# Antibody Fv substitutions against a MutS-like N-terminal domain

The target is the DNA mismatch repair protein MutS-like N-terminal domain-containing protein from a Phycisphaerales bacterium.

Target sequence: MSNQVESVVDRLEALKREQGGAVLLFRLGDFYESFGTDALVVSQVCHVGRCSRPRVGWLAGIPYHRLDESVRRLQQAGYRVAVCQQETNEAGERVERWKSY

Starting Fv, numbered sequentially along each chain: VH: EVQLVESGGGLVQPKGSLKLSCATSGFTLDPYYMHWVRQAPGKDLEWVARIDKDGDTIATYYAASVKDRITISRDDSQSMLYLEMNSLRSEDTAMYYCVRKTPRVPRSNMDFWGQGTTLTVSS VL: EIQMTQTTSSLSASLGDRVTISCRASQDIYDYLNWYQQQPDGAVKLLIYYADDLQSGVPSRFSGSGSGTDYSLTITNLEQEDIATYFCQQDLERPVTFGGGTKLEIK

Structure prediction before any mutation:
Amino acid sequence: MSNQVESVVDRLEALKREQGGAVLLFRLGDFYESFGTDALVVSQVCHVGRCSRPRVGWLAGIPYHRLDESVRRLQQAGYRVAVCQQETNEAGERVERWKSY
Amino acid sequence: EVQLVESGGGLVQPKGSLKLSCATSGFTLDPYYMHWVRQAPGKDLEWVARIDKDGDTIATYYAASVKDRITISRDDSQSMLYLEMNSLRSEDTAMYYCVRKTPRVPRSNMDFWGQGTTLTVSS
Amino acid sequence: EIQMTQTTSSLSASLGDRVTISCRASQDIYDYLNWYQQQPDGAVKLLIYYADDLQSGVPSRFSGSGSGTDYSLTITNLEQEDIATYFCQQDLERPVTFGGGTKLEIK
């Protein structure tokens, strides 16, 4: 999963397709982050700021405390939501886990 | 101007207690995540505790090395952050920094540090 | 927890030089990497966040680079005030962790 900048963009596009066009949220640091057009949606629907970053385009983050409220807002606006979080599996390996809402 | 000023450090005997304070000014404390970070003489920086606030939600987190001996708290109306330390040990001897962390992407970082206050635990 | 390694503990250079300080994470940290300057008196200041973004008020002779597990801080046109210890720090997951520091001395 460790990727170059170009590979990150390709990865995001592939993940979006795998999740059926859901708004993607990634747990990173103290936030659930969204990218590209998802960032614009999250910013508008959840009332969070957005910015532009050279390697990922639009970026918006939901504070980790507000996930449940934010998912409800997105669902009420007609969006499906998928959340990705890194976990340690039983073999001690770092893996990504997805949860659909 | 953003300022963080620690106080309350000093010399304490083992198993003693101490309460560190951090007076903040130049910003509204409420939306920021606040931390204590320490550095023992000649050692690396070590995160100690954090207290996060986002609207009505307050959460506290502690390093394993200090859990159950330390309580972090805040008083937003007085712009104060506190670290109450009990059952002090020699390994708690360090410079203690009050640190502000921005709660915003992409600037979620420890952007302001106090000057530090020194705690010395001796026999 | 994520371990941060700065293998160079001390570095000596001349005024006007360009130096590069390296930092390695034990896993991919997705550019959640910050750099701090600690003065000899203990004062700490943020220099770089998110791997390569310059903090407001920091001279442009400081820059960050890297991705994945390998990151660097570059200082150009070294000045006397750059005598300090430089720490990297990951902010991908709790607990946040710091590198061991690289002390910069000027000949």
């Amino acid at each position: 999963m460790s990727n170059q900048v170009e590979s990150v963009v390709d990865r995001l596009e592939a993940l979006k397709r795998e999740q059926g066009g859901a708004v993607l949220l990634f747990r990173l640091g103290d936030f659930y982050e969204s990218f590209g057009t998802d960032a614009l949606v999250v910013s508008q629907v959840c009332h969070v700021g957005r910015c532009s970053r050279p390697r990922v385009g639009w970026l918006a983050g939901i504070p980790y405390h507000r996930l449940d409220e934010s998912v409800r807002r997105l669902q009420q606006a007609g969006y499906r939501v998928a959340v990705c979080q890194q976990e340690t599996n039983e073999a001690g390996e770092r893996v990504e886990r997805w949860k659909s809402y | 101007e953003v300022q963080l000023v620690e106080s309350g450090g000093g010399l304490v005997q083992p198993k003693g207690s101490l309460k560190l304070s951090c007076a903040t000014s130049g910003f509204t404390l409420d939306p920021y995540y606040m931390h204590w970070v320490r550095q023992a003489p000649g050692k690396d920086l070590e995160w100690v505790a954090r207290i996060d606030k986002d609207g009505d939600t307050i959460a506290t987190y502690y390093a394993a090395s200090v859990k159950d001996r330390i309580t972090i708290s805040r008083d937003d109306s007085q712009s104060m952050l506190y670290l109450e330390m009990n059952s002090l040990r020699s390994e708690d001897t360090a410079m203690y920094y009050c640190v502000r962390k921005t709660p915003r992407v992409p600037r979620s970082n420890m952007d302001f540090w106090g000057q530090g206050t020194t705690l010395t635990v001796s026999s | 927890e994520i371990q941060m390694t700065q293998t160079t503990s001390s570095l000596s250079a001349s005024l006007g030089d360009r130096v590069t300080i390296s930092c390695r994470a034990s896993q991919d940290i997705y550019d959640y990497l910050n750099w701090y300057q600690q003065q000899p008196d203990g004062a700490v200041k943020l220099l770089i966040y998110y791997a390569d973004d310059l903090q407001s008020g920091v001279p442009s002779r400081f820059s960050g680079s890297g991705s994945g597990t390998d990151y660097s801080l570059t200082i150009t046109n070294l000045e006397q005030e750059d005598i300090a210890t430089y720490f990297c720090q990951q902010d991908l997951e709790r607990p946040v962790t710091f590198g061991g520091g690289t002390k910069l001395e000027i000949k």

All structures and changes in binding described here are computed, not measured.

## 1. Heavy D54L

Introduced into the starting design, the initial baseline, heavy D54L is predicted to be neutral and is not retained. In CDR-H2, leucine gives up a salt bridge to target Arg66 but rests against target Tyr64 and His65. The added packing may offset the lost charge pair.

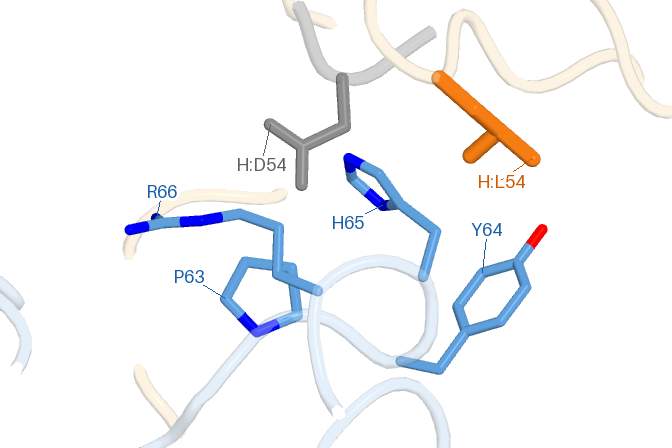
Heavy D54L near target Tyr64, His65 and Arg66, with the old side chain gray, the new one orange and target residues blue. The close-ups each come from a single predicted structure, whose polar contacts are dashed; the text goes by what most predictions agree on, which may be fewer bonds.

## 2. Heavy Y33F and K101L

Computed for heavy Y33F with K101L: weaker binding. In CDR-H1, Tyr33 lies against target Asp30 and Tyr64, whereas phenylalanine only grazes target His65. In CDR-H3, leucine cannot reproduce the Lys101 salt bridge to target Asp30. Removing polar groups around this carboxylate is probably costly, though neither substitution is isolated.

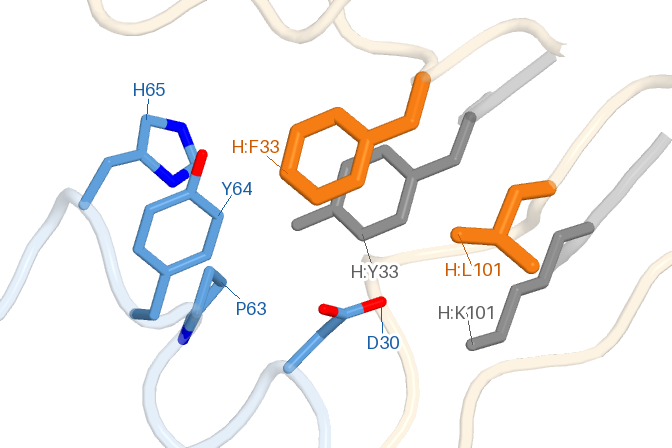
Heavy Y33F and K101L with target Asp30, Pro63, Tyr64 and His65.

## 3. Light E93R

What light E93R does, in the model, is reduce binding. Glu93 in CDR-L3 forms a salt bridge with target Arg94, and arginine puts a like charge there instead. A new hydrogen bond to target Gln86 apparently fails to compensate.

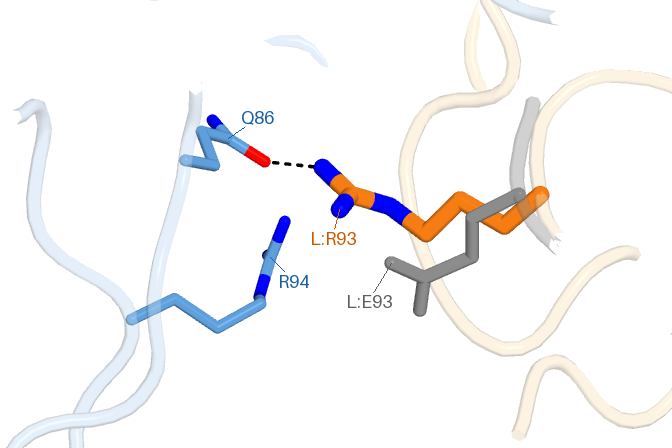
Light E93R with target Gln86 and Arg94.

## 4. Heavy K101L and V105G

Introducing heavy K101L and V105G is expected to lower binding sharply. In the baseline, these CDR-H3 residues supply a salt bridge to target Asp30 and packing against target Phe31, Glu33, Leu59 and Gly61, respectively. The mutant cannot be placed reliably on the target, so its contacts are unknown. Glycine may loosen the loop, adding to the lost charge.

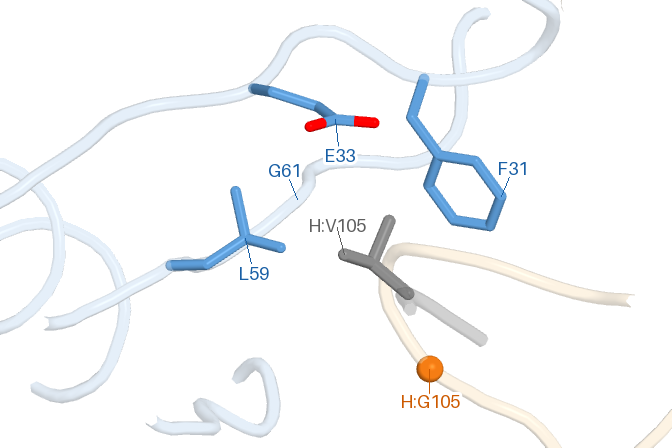
Heavy V105G with target Phe31, Glu33, Leu59 and Gly61.

## 5. Heavy R50Y

Taken on its own, heavy R50Y strongly disfavors predicted binding. The CDR-H2 salt bridge to target Asp30 disappears, and tyrosine only brushes target Tyr64. Heavy Asp52 also loses its hydrogen bond to that residue, suggesting that Arg50 both pairs with the carboxylate and positions neighboring contacts.

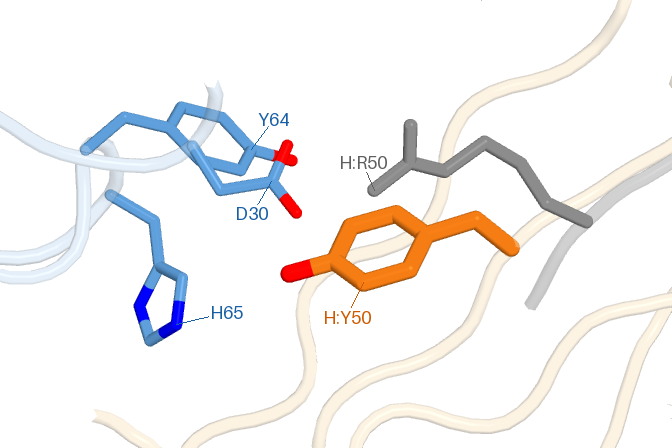
Heavy R50Y with target Asp30, Tyr64 and His65.

## 6. Light R94K

If light R94K is engineered into the baseline, the target is predicted to find it an essentially unchanged partner. The CDR-L3 lysine loses a salt bridge to target Asp30 and remains near the like-charged target Arg27. That bridge seems dispensable, perhaps because heavy Arg50 and Lys101 already serve the same carboxylate. The baseline stands.

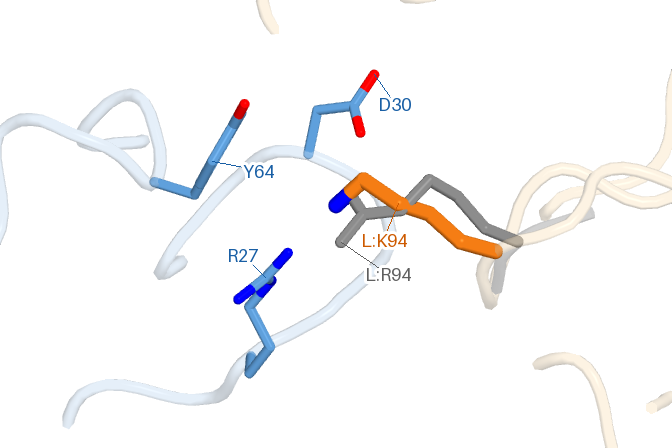
Light R94K with target Arg27, Asp30 and Tyr64.

## 7. Heavy T57D

Introduced into CDR-H2, heavy T57D is a neutral change for modelled binding and is set aside. Threonine makes marginal contact with target His65, and aspartate finds no stable partner, as befits a peripheral position.

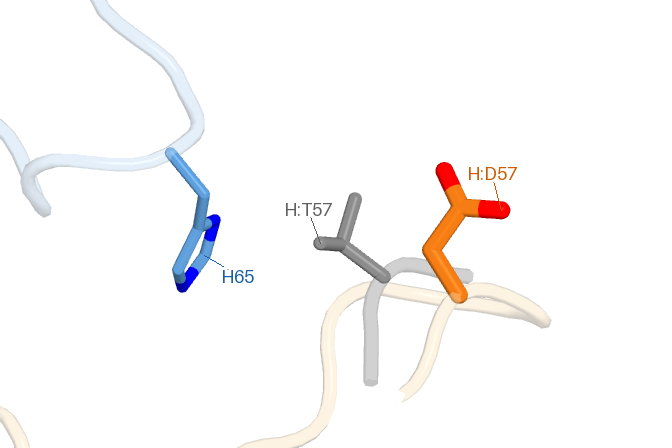
Heavy T57D with target His65.

## 8. Heavy Y33E

Computed for heavy Y33E: weaker binding. Glutamate abandons the tyrosine's contacts with target Asp30 and Tyr64, and the Fv shifts. The heavy Arg50 salt bridge and heavy Asp52 hydrogen bond to those residues break. Loss of the ring and repulsion from target Asp30 are both plausible causes.

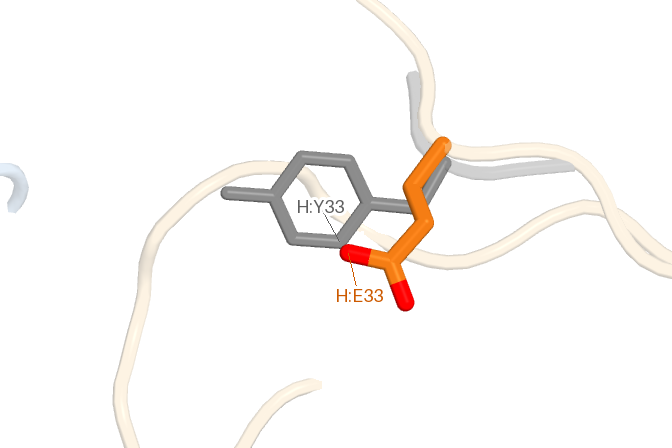
Heavy Y33E with the old binder superposed on the new pose and no target residue close enough to draw.

## 9. Light A51P

What light A51P does is leave predicted binding about as it was, so it is not kept. The CDR-L2 alanine scarcely reaches target Arg55, and proline makes no lasting contact. Heavy Val105 and Pro106 lose some packing, at no evident cost.

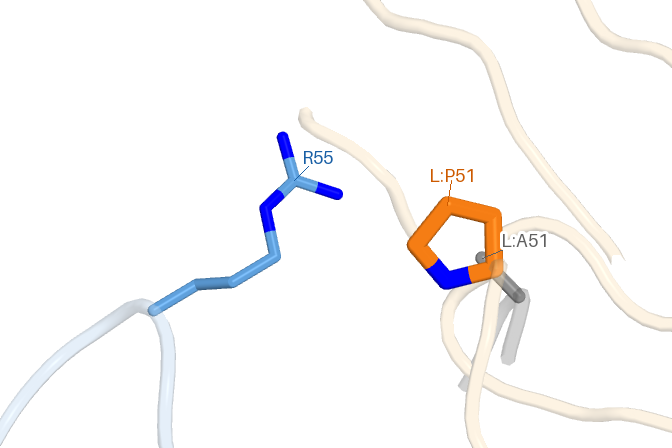
Light A51P with target Arg55.

## 10. Light Y32Q

Introducing light Y32Q is expected to raise binding, and this mutant becomes the baseline. In CDR-L1, Tyr32 packs against target Leu28 and hydrogen-bonds to target Glu33, while glutamine only skims the leucine. The benefit seems indirect: light Tyr30 trades its hydrogen bond to target Gln86 for one to target Glu96 and settles against target Phe26. Removing the neighboring ring may permit this rearrangement.

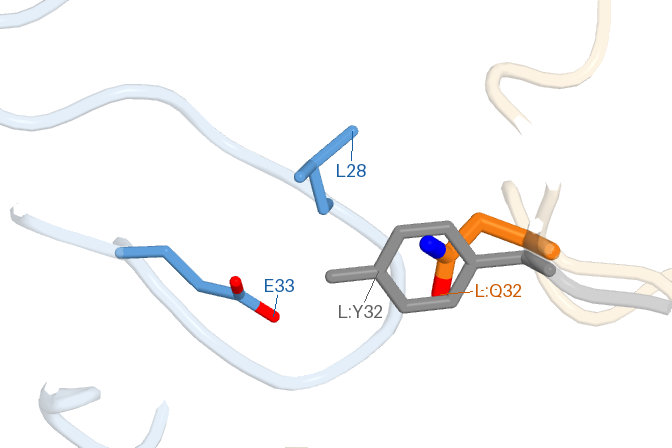
Light Y32Q with target Leu28 and Glu33.

## 11. Heavy R107P and light Y30I

Taken together, heavy R107P and light Y30I appear binding-neutral in the model, and the pair is not adopted. Proline removes a CDR-H3 positive charge from beside target Arg53. Isoleucine keeps contact with target Leu28 but loses the tyrosine's wider packing and its hydrogen bond to target Glu96. A gain and a loss may cancel.

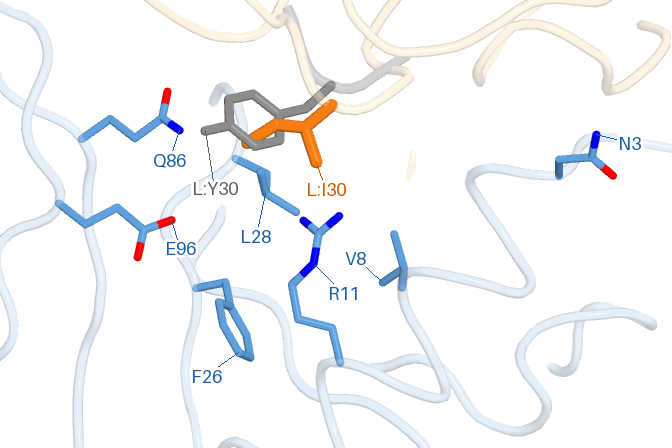
Light Y30I with target Val8, Phe26, Leu28, Gln86 and Glu96.

## 12. Light Q32W

If light Q32W is engineered into the baseline, the target is predicted to find it a much looser partner. Tryptophan packs against target Leu28 and Glu33, which glutamine largely leaves free, but light Tyr30 loses target Phe26 and Glu96. As with the original tyrosine, a ring at position 32 seems to obstruct the more favorable placement of its neighbor.

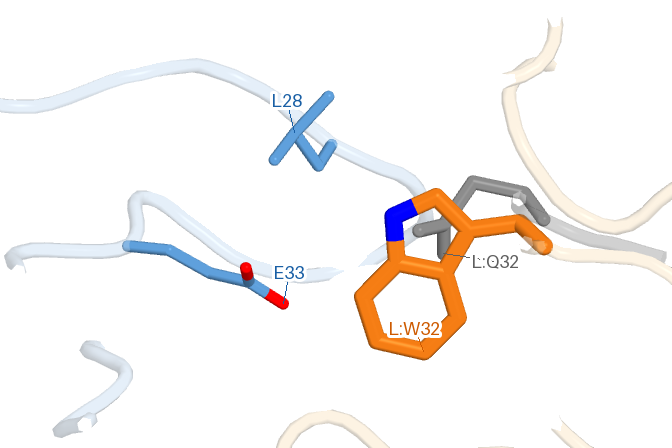
Light Q32W with target Leu28 and Glu33.

## 13. Heavy R104H

Introduced into CDR-H3, heavy R104H is computed to be neutral, and the baseline stands. Both side chains make only glancing contact with target Phe31, so the charge here probably matters little.

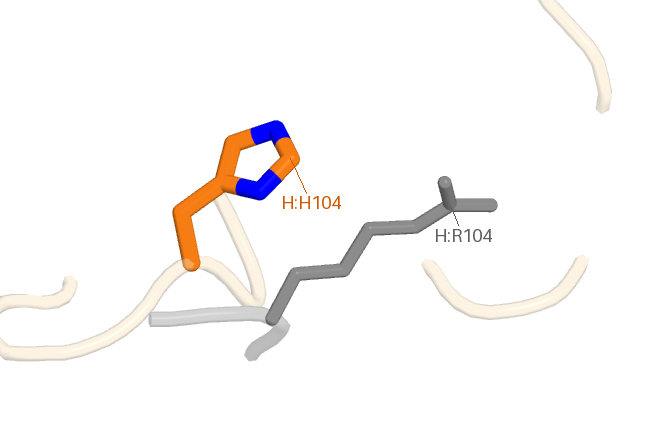
Heavy R104H, with no target residue close enough to draw.

## 14. Heavy Y33R and light D28N

Computed for heavy Y33R with light D28N: weaker binding. Arginine gains a salt bridge to target Asp30 but gives up the tyrosine's packing against target Tyr64 and hydrogen bond to target His65. In CDR-L1, asparagine loses the aspartate's hydrogen bond to target Asn3. Either substitution could be responsible, and another cation at target Asp30 evidently does not make up the deficit.

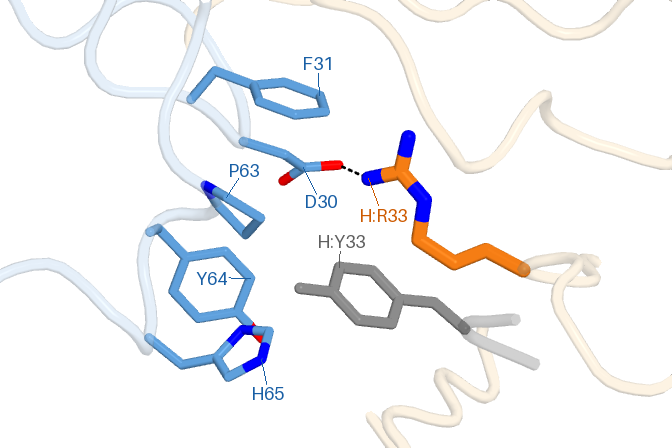
Heavy Y33R with target Asp30, Tyr64 and His65.

## 15. Heavy R107P and light D31E

What heavy R107P and light D31E do together is boost predicted binding, and both enter the baseline. Proline again removes the like charge near target Arg53, while heavy Pro106 gains contact with target Phe31. In CDR-L1, Asp31 only grazes target Val5, whereas the longer glutamate lies against target Ser7 and hydrogen-bonds to the target Val8 backbone. Reduced repulsion and greater reach may both contribute, but neither substitution is tested alone.

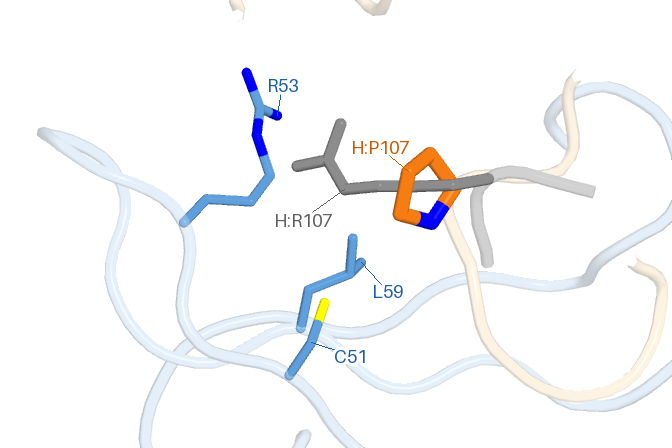
Heavy R107P with target Cys51, Arg53 and Leu59.

## 16. Light Y30D

Introducing light Y30D is expected to lower binding sharply. Tyrosine contacts target Val8, Phe26, Leu28, Gln86 and Glu96, and aspartate retains only the leucine. Light Glu31 also loses its hold on target Ser7 and Val8. A short carboxylate seems ill suited to a largely hydrophobic patch bordered by a glutamate.

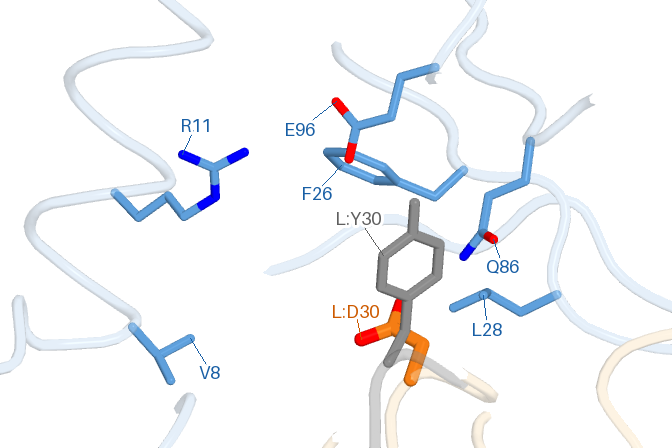
Light Y30D with target Val8, Phe26, Leu28, Gln86 and Glu96.

## 17. Heavy D54P and light Y30W

Taken together, heavy D54P and light Y30W disfavor modelled binding. Proline forfeits a hydrogen bond to target His65 and the salt bridge to target Arg66. Tryptophan extends to target Arg11 and Leu12, but hydrogen-bonds to target Gln86 in place of Glu96. The broader packing apparently does not outweigh the losses, which cannot be assigned to either substitution.

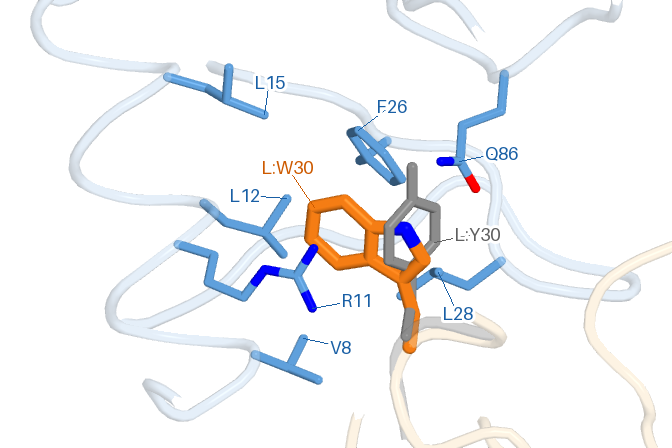
Light Y30W with target Val8, Arg11, Leu12, Phe26, Leu28 and Gln86.

## Final design and target preferences

Mutant 15 is the best design, carrying heavy R107P, light D31E and light Y32Q. It is predicted to bind far better than the starting Fv, with a confidently modelled interface.

Final sequence: VH: EVQLVESGGGLVQPKGSLKLSCATSGFTLDPYYMHWVRQAPGKDLEWVARIDKDGDTIATYYAASVKDRITISRDDSQSMLYLEMNSLRSEDTAMYYCVRKTPRVPPSNMDFWGQGTTLTVSS VL: EIQMTQTTSSLSASLGDRVTISCRASQDIYEQLNWYQQQPDGAVKLLIYYADDLQSGVPSRFSGSGSGTDYSLTITNLEQEDIATYFCQQDLERPVTFGGGTKLEIK

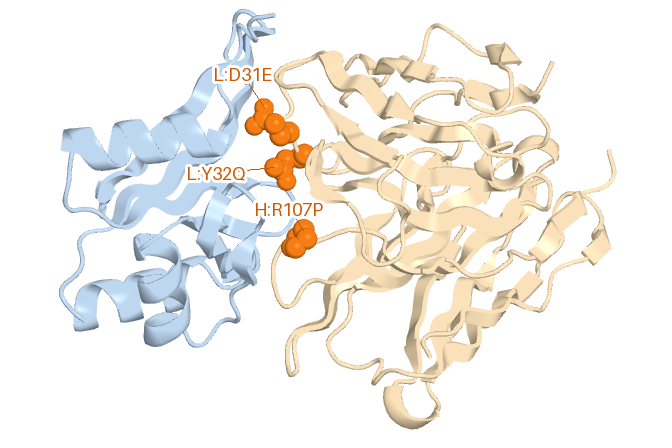
The final complex, with the target pale blue, the binder pale orange and side chains that differ from the start as orange spheres.

Around target Asp30 and Tyr64, the predictions favor heavy Arg50 as a cationic partner and tyrosine at heavy 33, with support from heavy Lys101, although the lysine is never changed alone. Around target Phe26, Leu28 and Glu96, they favor tyrosine at light 30, which offers both a ring and a hydrogen-bond donor, beside a slimmer residue such as glutamine at light 32. Glutamate at light 31 and proline at heavy 107 are favored as a pair.

The target's arginines appear to prefer acidic partners: light Glu93 for target Arg94, and the untested light Asp52 and Asp53 for target Arg53 and Arg55. Heavy Pro106 supplies nonpolar packing against target Phe31 and Leu59. Heavy 54, 57 and 104 and light 51 and 94 each tolerate a substitution. The predictions argue against acids at heavy 33 or light 30, large rings at light 32, a positive charge at light 93 and loss of heavy Arg50.